The starting design is a nanobody that sits against a YlxR domain-containing protein, reaching it with all three CDR loops. All structures and binding effects described here come from computation, and none has been measured.

The target sequence is: MCTVIVGDAPRRTCIACRQKADRDELTRFVIRPDQHPAIVHDVSATLPGRGAWVHPDAACLKKALTSASFARAFRTKVTASDLPRMDTEPKKSG

The starting nanobody is: EVQLVESGGGLVQPGGSLRLSCAASGFEFEYYIMSWVRQAPGKGLEWIGRIFPFGATDYNPSLKSLVTISRDNSKNTLYLQMNSLRAEDTATYYCARYAERSKTRLDIWGQGTTVTVSS

Predicted complex (target, then binder):
Amino acid sequence: MCTVIVGDAPRRTCIACRQKADRDELTRFVIRPDQHPAIVHDVSATLPGRGAWVHPDAACLKKALTSASFARAFRTKVTASDLPRMDTEPKKSG
Amino acid sequence: EVQLVESGGGLVQPGGSLRLSCAASGFEFEYYIMSWVRQAPGKGLEWIGRIFPFGATDYNPSLKSLVTISRDNSKNTLYLQMNSLRAEDTATYYCARYAERSKTRLDIWGQGTTVTVSS
């Protein structure tokens, strides 16, 4: 017996452009302090914790990939090494 | 202009493997979500999966064990690795780009490359 009030579509604010959008149209990041980089893309949007939401476009991604944007979103200190990287596949030691 | 060109299709025997490539041009490839979609003869489009700018992937659950999507942002190239191919994997395979600000709409498509799995 699970009766859930199905109301308004969930909306989130993009941390880059500050516009609201349906969460299904946004990319979610979470902070995992025990990982490097600590800020990770939550593909399924199911990981626990505060999410930072970003439009999946060049302008918003470029703007969001700063320590200041994520520090504000996560309410915690963020350094450049915490930021997600585009070439994140580690090579096997050569 | 904005263009996607698939390659690597062909005839392959059941149980075989094949890697498809998609060359992208005319846009900042590294910032876009990219996708593979296939269409078997006489059938509708079947979404295979997508890859995000940071390398994370999201797959059609029915195909997850058979395919791997990867990207090389330095070469503006998207890849689809397919393993343990079966006759039912015969299809035209399309590279597609997700539209800006969307996780649901594919706005640019390649011409497709045909894979035939047959003895």

Numbering runs sequentially along each chain, with no antibody scheme applied. In CDR1, Glu28 forms a salt bridge with target Lys62, and Tyr31 lies against target Ala58, Leu61, Lys62 and Met86. In CDR2, Phe52 meets target His41 and Val43, while Phe54 occupies a largely hydrophobic patch of target Phe29, Leu61, Leu65, Pro84, Arg85 and Met86. From CDR3, Arg101 reaches target Gln19, His55 and Asp57, and Lys103 lies along target Asp24, Glu25 and Leu26.

What happens when the binder takes A56S in CDR2 and E100S in CDR3? The design is a better predicted binder and becomes the best design so far. Ala56 simply rests against target His41, whereas the serine hydrogen-bonds to it and touches target Val43. Glu100 lies against target Asp57, and its replacement only grazes that residue, which may ease repulsion between acids. Binder Phe52 and Thr104 also gain contact with target Thr27 and Glu25, respectively. Since the replacements arrive together, neither can claim the credit.

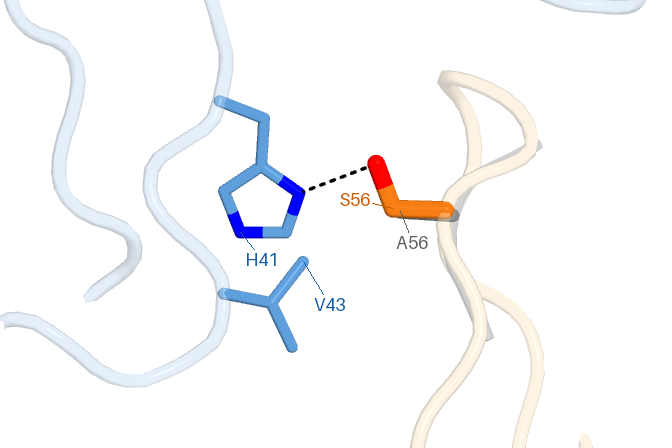
A56S beside target His41 and Val43, with the old side chain in gray, the new one in orange and target residues in blue. Throughout, dashed lines are the polar contacts of just the one model drawn; a bond that most other predictions lack is treated as absent in the text.

How does F54W, a larger aromatic ring in CDR2, fare? It comes out ahead in the prediction and is carried forward with both serines. Tryptophan keeps target Phe29, Leu61, Pro84 and Met86, trading Leu65 and Arg85 for Thr27 and His41. It also hydrogen-bonds to that histidine, so the gain plausibly comes from offering a broad nonpolar face and a polar NH in one side chain.

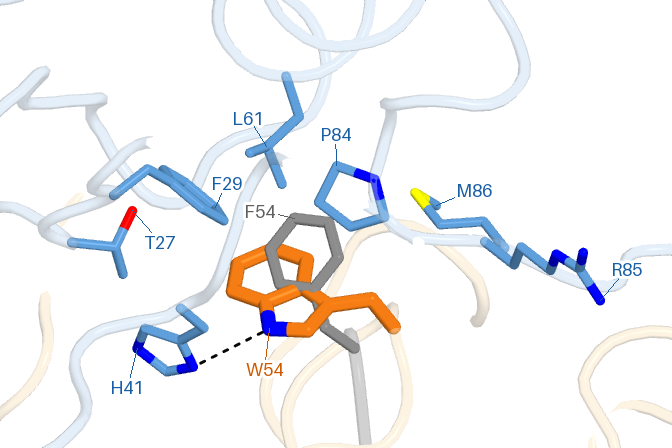
F54W among target Thr27, Phe29, His41, Leu61, Pro84, Arg85 and Met86.

And if W54Q puts glutamine in the same place? This is a far poorer predicted binder, and tryptophan stays. The complex cannot be modelled reliably, so there are no new contacts to read. Glutamine can form hydrogen bonds, but presumably cannot match the ring's coverage of target Phe29, Leu61 and Met86.

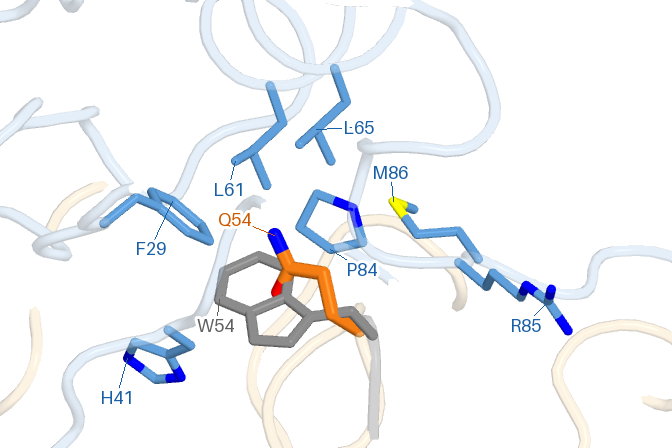
W54Q laid onto the earlier design's pose, with target Phe29, His41, Leu61 and Met86.

What about W54F with S56A, restoring both starting residues? The pair is expected to reduce affinity and is not kept. Phenylalanine returns to its old patch, alanine only brushes target His41 and Val43, and neither hydrogen-bonds to the histidine. Binder Phe52 shifts from target Thr27 to Val43, which binder Asp58 lets go. Bonding to target His41 seems valuable, though this design cannot divide the loss between the replacements.

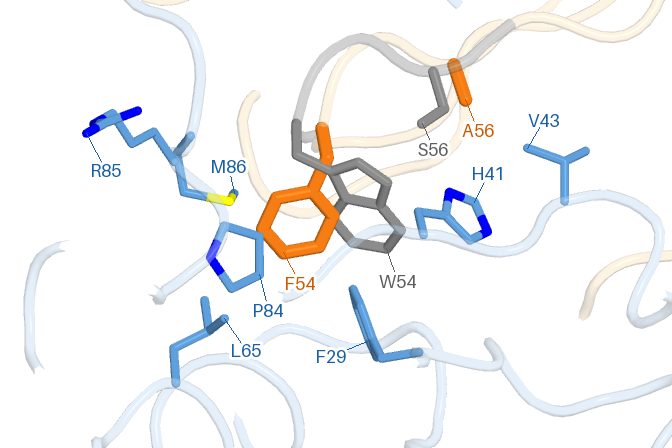
W54F and S56A, with target Phe29, His41, Val43, Pro84 and Met86.

Turning to CDR1, what does E30H do? It comes out behind the best design so far. Glu30 only skims target Met86 and Thr88, and histidine settles more firmly against the threonine. However, the nearby salt bridge from binder Glu28 to target Lys62 disappears, which may outweigh the added contact.

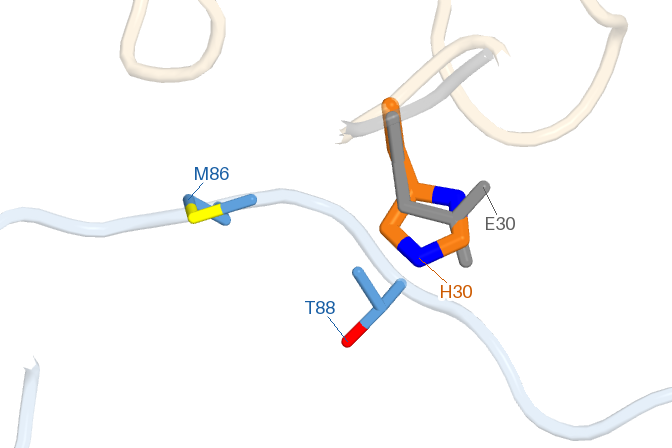
E30H near target Met86 and Thr88.

Suppose CDR2 takes F52Y and T57I together: what then? The prediction is essentially unchanged, and neither is adopted. Tyrosine lies against target Thr27 and His41 as phenylalanine does, and isoleucine, like threonine, hardly reaches target Val43. The extra hydroxyl and nonpolar bulk seem to find nothing useful to do.

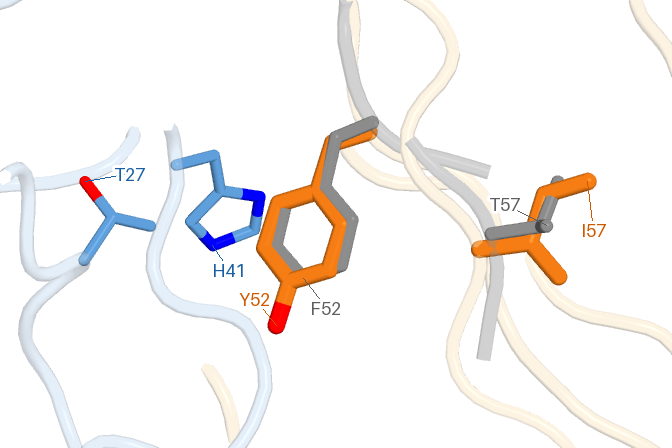
F52Y and T57I, with target Thr27 and His41.

What follows from R101D, a charge reversal in CDR3? It is expected to reduce affinity sharply. Arginine hydrogen-bonds to target Gln19 and His55, forms a salt bridge with target Asp57, and bonds backbone to backbone with target Pro56. Aspartate retains only a faint touch on Asp57, and binder Phe52 also loses target Thr27. A short acid probably fails here in both reach and charge.

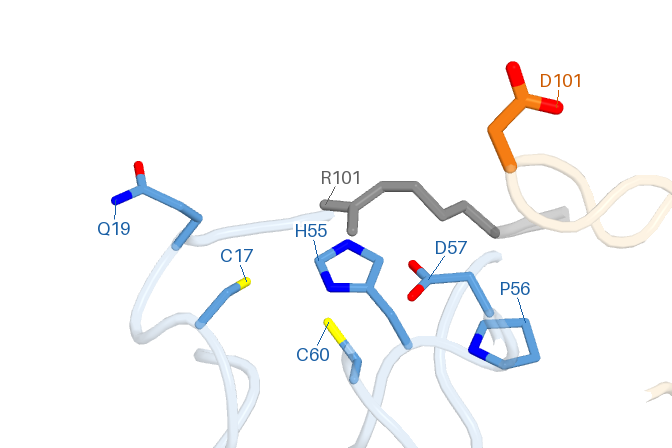
R101D with target Gln19, His55, Pro56 and Asp57.

Next door, how does the binder respond to S102G? The design is inferior by the score. Serine has only glancing contact with target Pro56, and glycine is similarly loose against Pro56 and Glu25. The backbone hydrogen bond between binder Arg101 and target Pro56 is lost. Glycine may make the loop too flexible, but the contacts do not establish the cause.

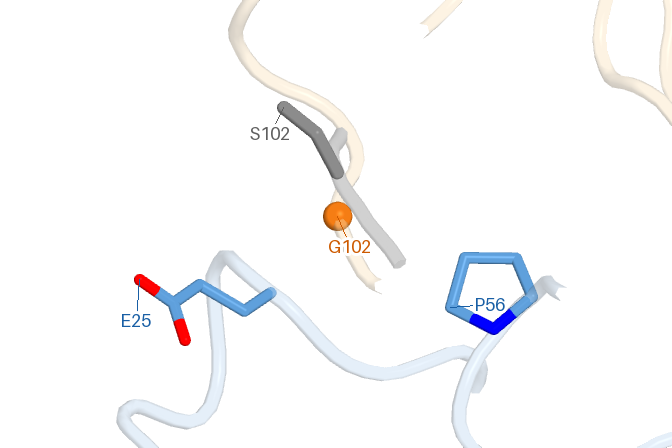
S102G near target Glu25 and Pro56.

Where do D58Y and K103I, taken together, leave us? They give a poorer predicted binder. Tyrosine touches target Val43 just as aspartate does. Isoleucine keeps target Asp24 but gives up lysine's contacts with Glu25 and Leu26, including a hydrogen bond to the leucine's backbone. The visible losses are at binder position 103, although the tyrosine may share responsibility.

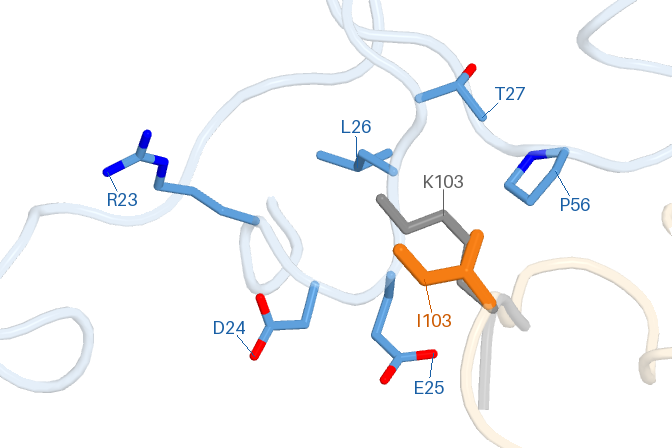
K103I alongside target Asp24, Glu25 and Leu26.

What does a proline bring to CDR3 in S100P? The design comes out level in the prediction, so serine remains. Ser100 only brushes target Pro56 and Asp57, and proline makes no lasting contact. Binder Arg101 again loses its backbone bond to target Pro56, this time without evident cost, so that loss alone is a weak explanation for the S102G result.

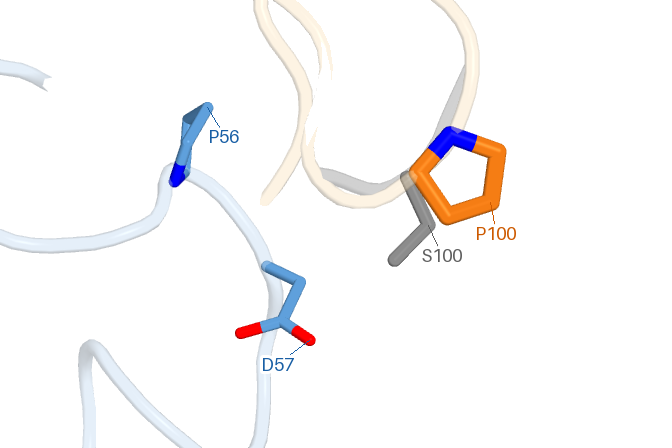
S100P near target Pro56 and Asp57.

Back in CDR2, how does S56N compare, exchanging one polar group for another? It falls behind in the prediction. Asparagine sits against target His41 and Val43 but lacks serine's hydrogen bond to the histidine. Such bonds depend on distance and angle, and the small hydroxyl apparently fits where the longer amide does not.

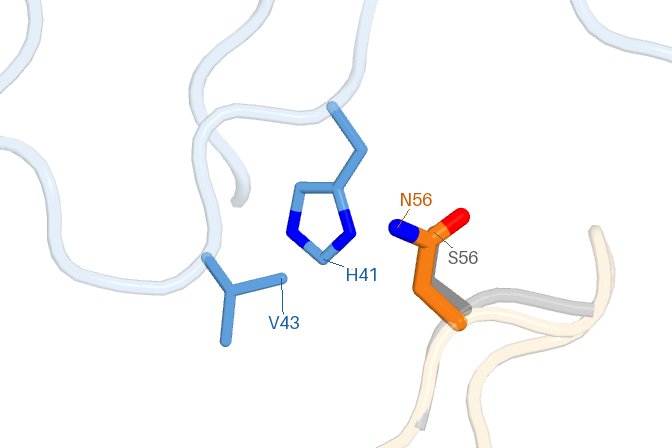
S56N beside target His41 and Val43.

What if E28Q is combined with F52R? The result is far inferior by the score, and no trustworthy arrangement of the complex emerges. One replacement removes the charge that pairs with target Lys62, and the other puts a charged chain in place of the ring against target Thr27 and His41. Either or both could be responsible.

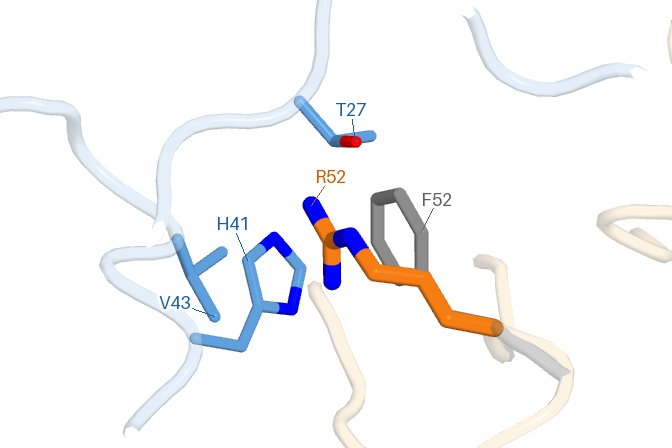
F52R laid onto the earlier design's pose, with target Thr27, His41 and Val43.

How about changing binder position 28 alone, with E28W? Predicted affinity drops steeply. Tryptophan finds target Pro90 and Lys92, near the end of the chain, but the salt bridge to target Lys62 is gone. Contact with that tail appears to be a poor substitute for the charge pair.

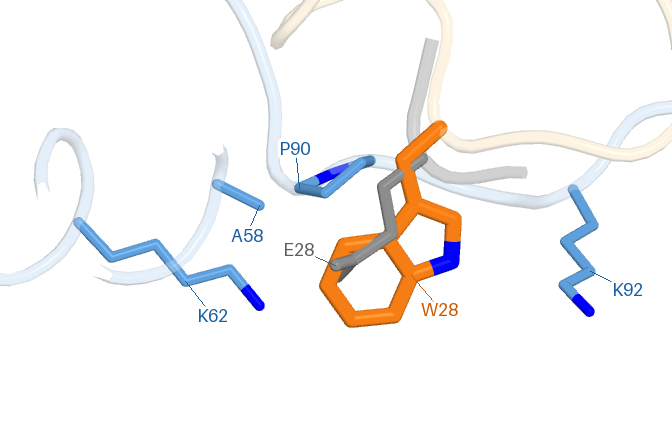
E28W with target Ala58, Lys62, Pro90 and Lys92.

What comes of F52L, which swaps one hydrophobic side chain for another? This design comes out far behind in the prediction. It cannot be placed on the target with any certainty, so the leucine's contacts are unknown. Given that the design with tyrosine holds level, target Thr27 and His41 may need a flat ring against them.

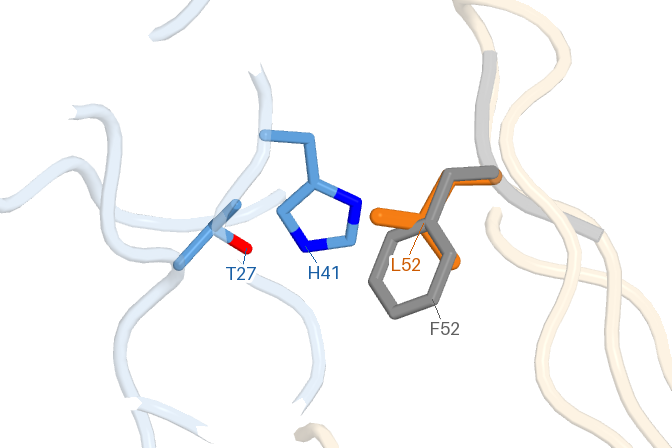
F52L with target Thr27 and His41.

How does the pairing of S56Q and R101V turn out? It is a much poorer predicted binder, again without a dependable model of the complex. Glutamine is longer than the serine that bonds to target His41, and valine has neither arginine's charge for target Asp57 nor its hydrogen-bonding tip. Both echo earlier losses, but their effects cannot be separated.

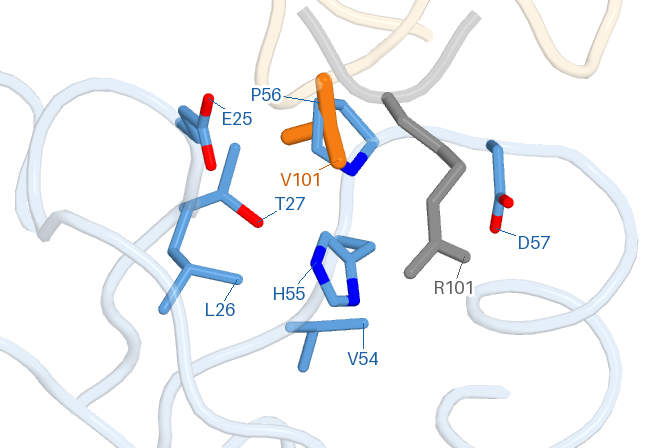
R101V laid onto the earlier design's pose, with target Glu25, His55, Pro56 and Asp57.

And a polar amide at binder position 52, in F52Q? It is expected to reduce affinity greatly. Glutamine keeps target His41 but loses Thr27. Elsewhere, binder Trp54 loses its hydrogen bond to that histidine, and binder Ile33 parts from target Pro56. The aromatic ring therefore seems to help seat its neighbours as well as itself.

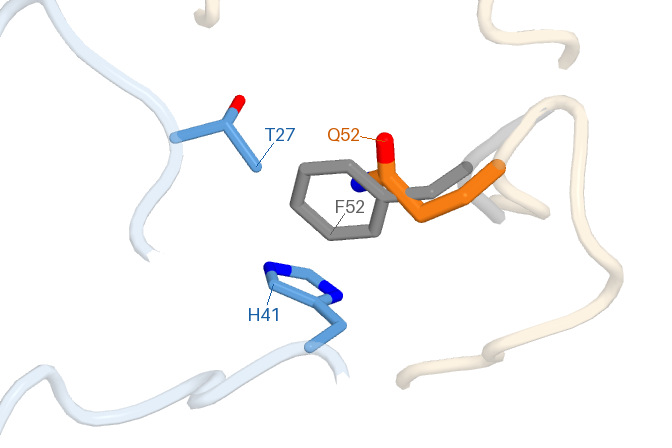
F52Q beside target Thr27 and His41.

What is the effect of placing an acid in CDR2 with W54E? The design is inferior by the score. Glutamate still hydrogen-bonds to target His41 and touches Pro84, but leaves Thr27, Phe29, Leu61 and Met86, and binder Ser56 loses its own bond to the histidine. Lost hydrophobic coverage is the likely cost. The contacts do not explain why the penalty is milder than with glutamine.

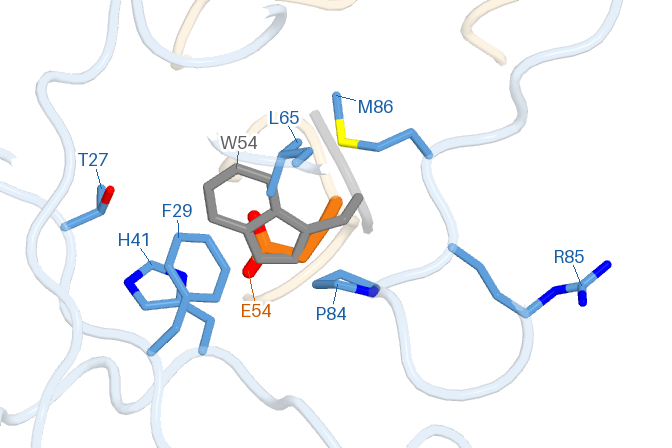
W54E among target Thr27, Phe29, His41, Pro84 and Met86.

What does removing a methyl group from CDR3, in T104S, amount to? It is expected to enhance affinity, and the replacement is kept. Threonine only grazes target Asp24, whereas serine hydrogen-bonds to target Glu25. Without the methyl, the hydroxyl may turn more freely toward its partner.

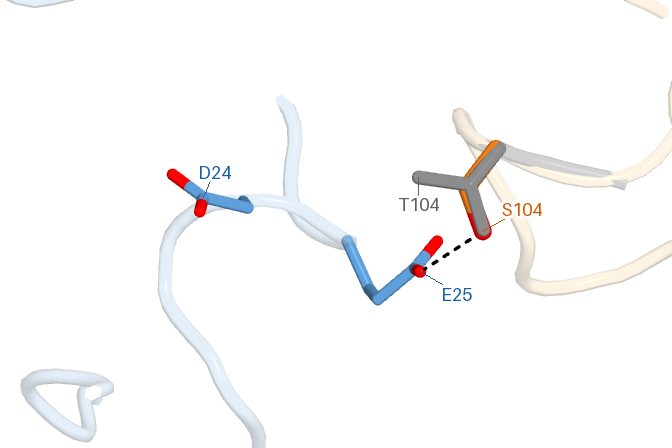
T104S beside target Asp24 and Glu25.

The best design overall carries F54W, A56S, E100S and T104S. It is a far better predicted binder than the start, and its interface is modelled with confidence.

Its sequence is: EVQLVESGGGLVQPGGSLRLSCAASGFEFEYYIMSWVRQAPGKGLEWIGRIFPWGSTDYNPSLKSLVTISRDNSKNTLYLQMNSLRAEDTATYYCARYASRSKSRLDIWGQGTTVTVSS

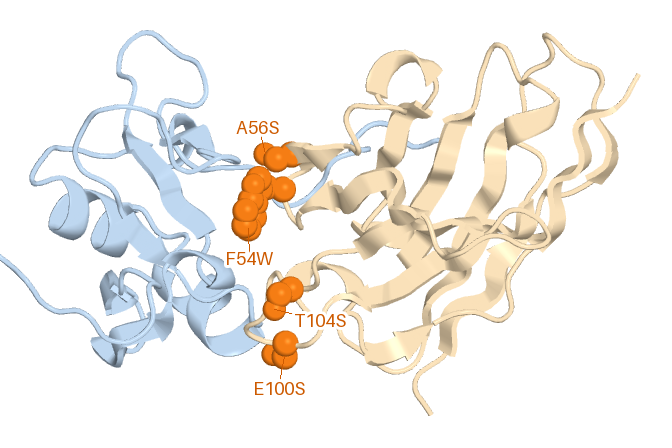
The whole final complex, with the target in pale blue, the binder in pale orange and side chains that differ from the start as orange spheres.

In this model, binder Ser102 and the backbone of Lys103 join Ser104 in hydrogen-bonding to target Glu25. The framework takes part too: binder Arg71 and Asn73 hydrogen-bond to target Thr88 and Met86, respectively, while binder Asp72 sits close to the like charge of target Asp87.

So what does this target want from a binder? Around target His41 and the neighbouring hydrophobic patch, the predictions favor an aromatic ring at binder position 52, tryptophan at 54 and a small hydroxyl at 56. They favor complementary charges on either side, with binder Glu28 facing target Lys62 and binder Arg101 facing target Asp57. Along target Glu25 and Leu26, they favor serine at binder position 104 and, less certainly, lysine at 103. Binder positions 57 and 100 appear more tolerant. The predictions argue against losing the rings at 52 or 54, disrupting either salt bridge, lengthening the side chain at 56, or placing histidine at 30 or glycine at 102.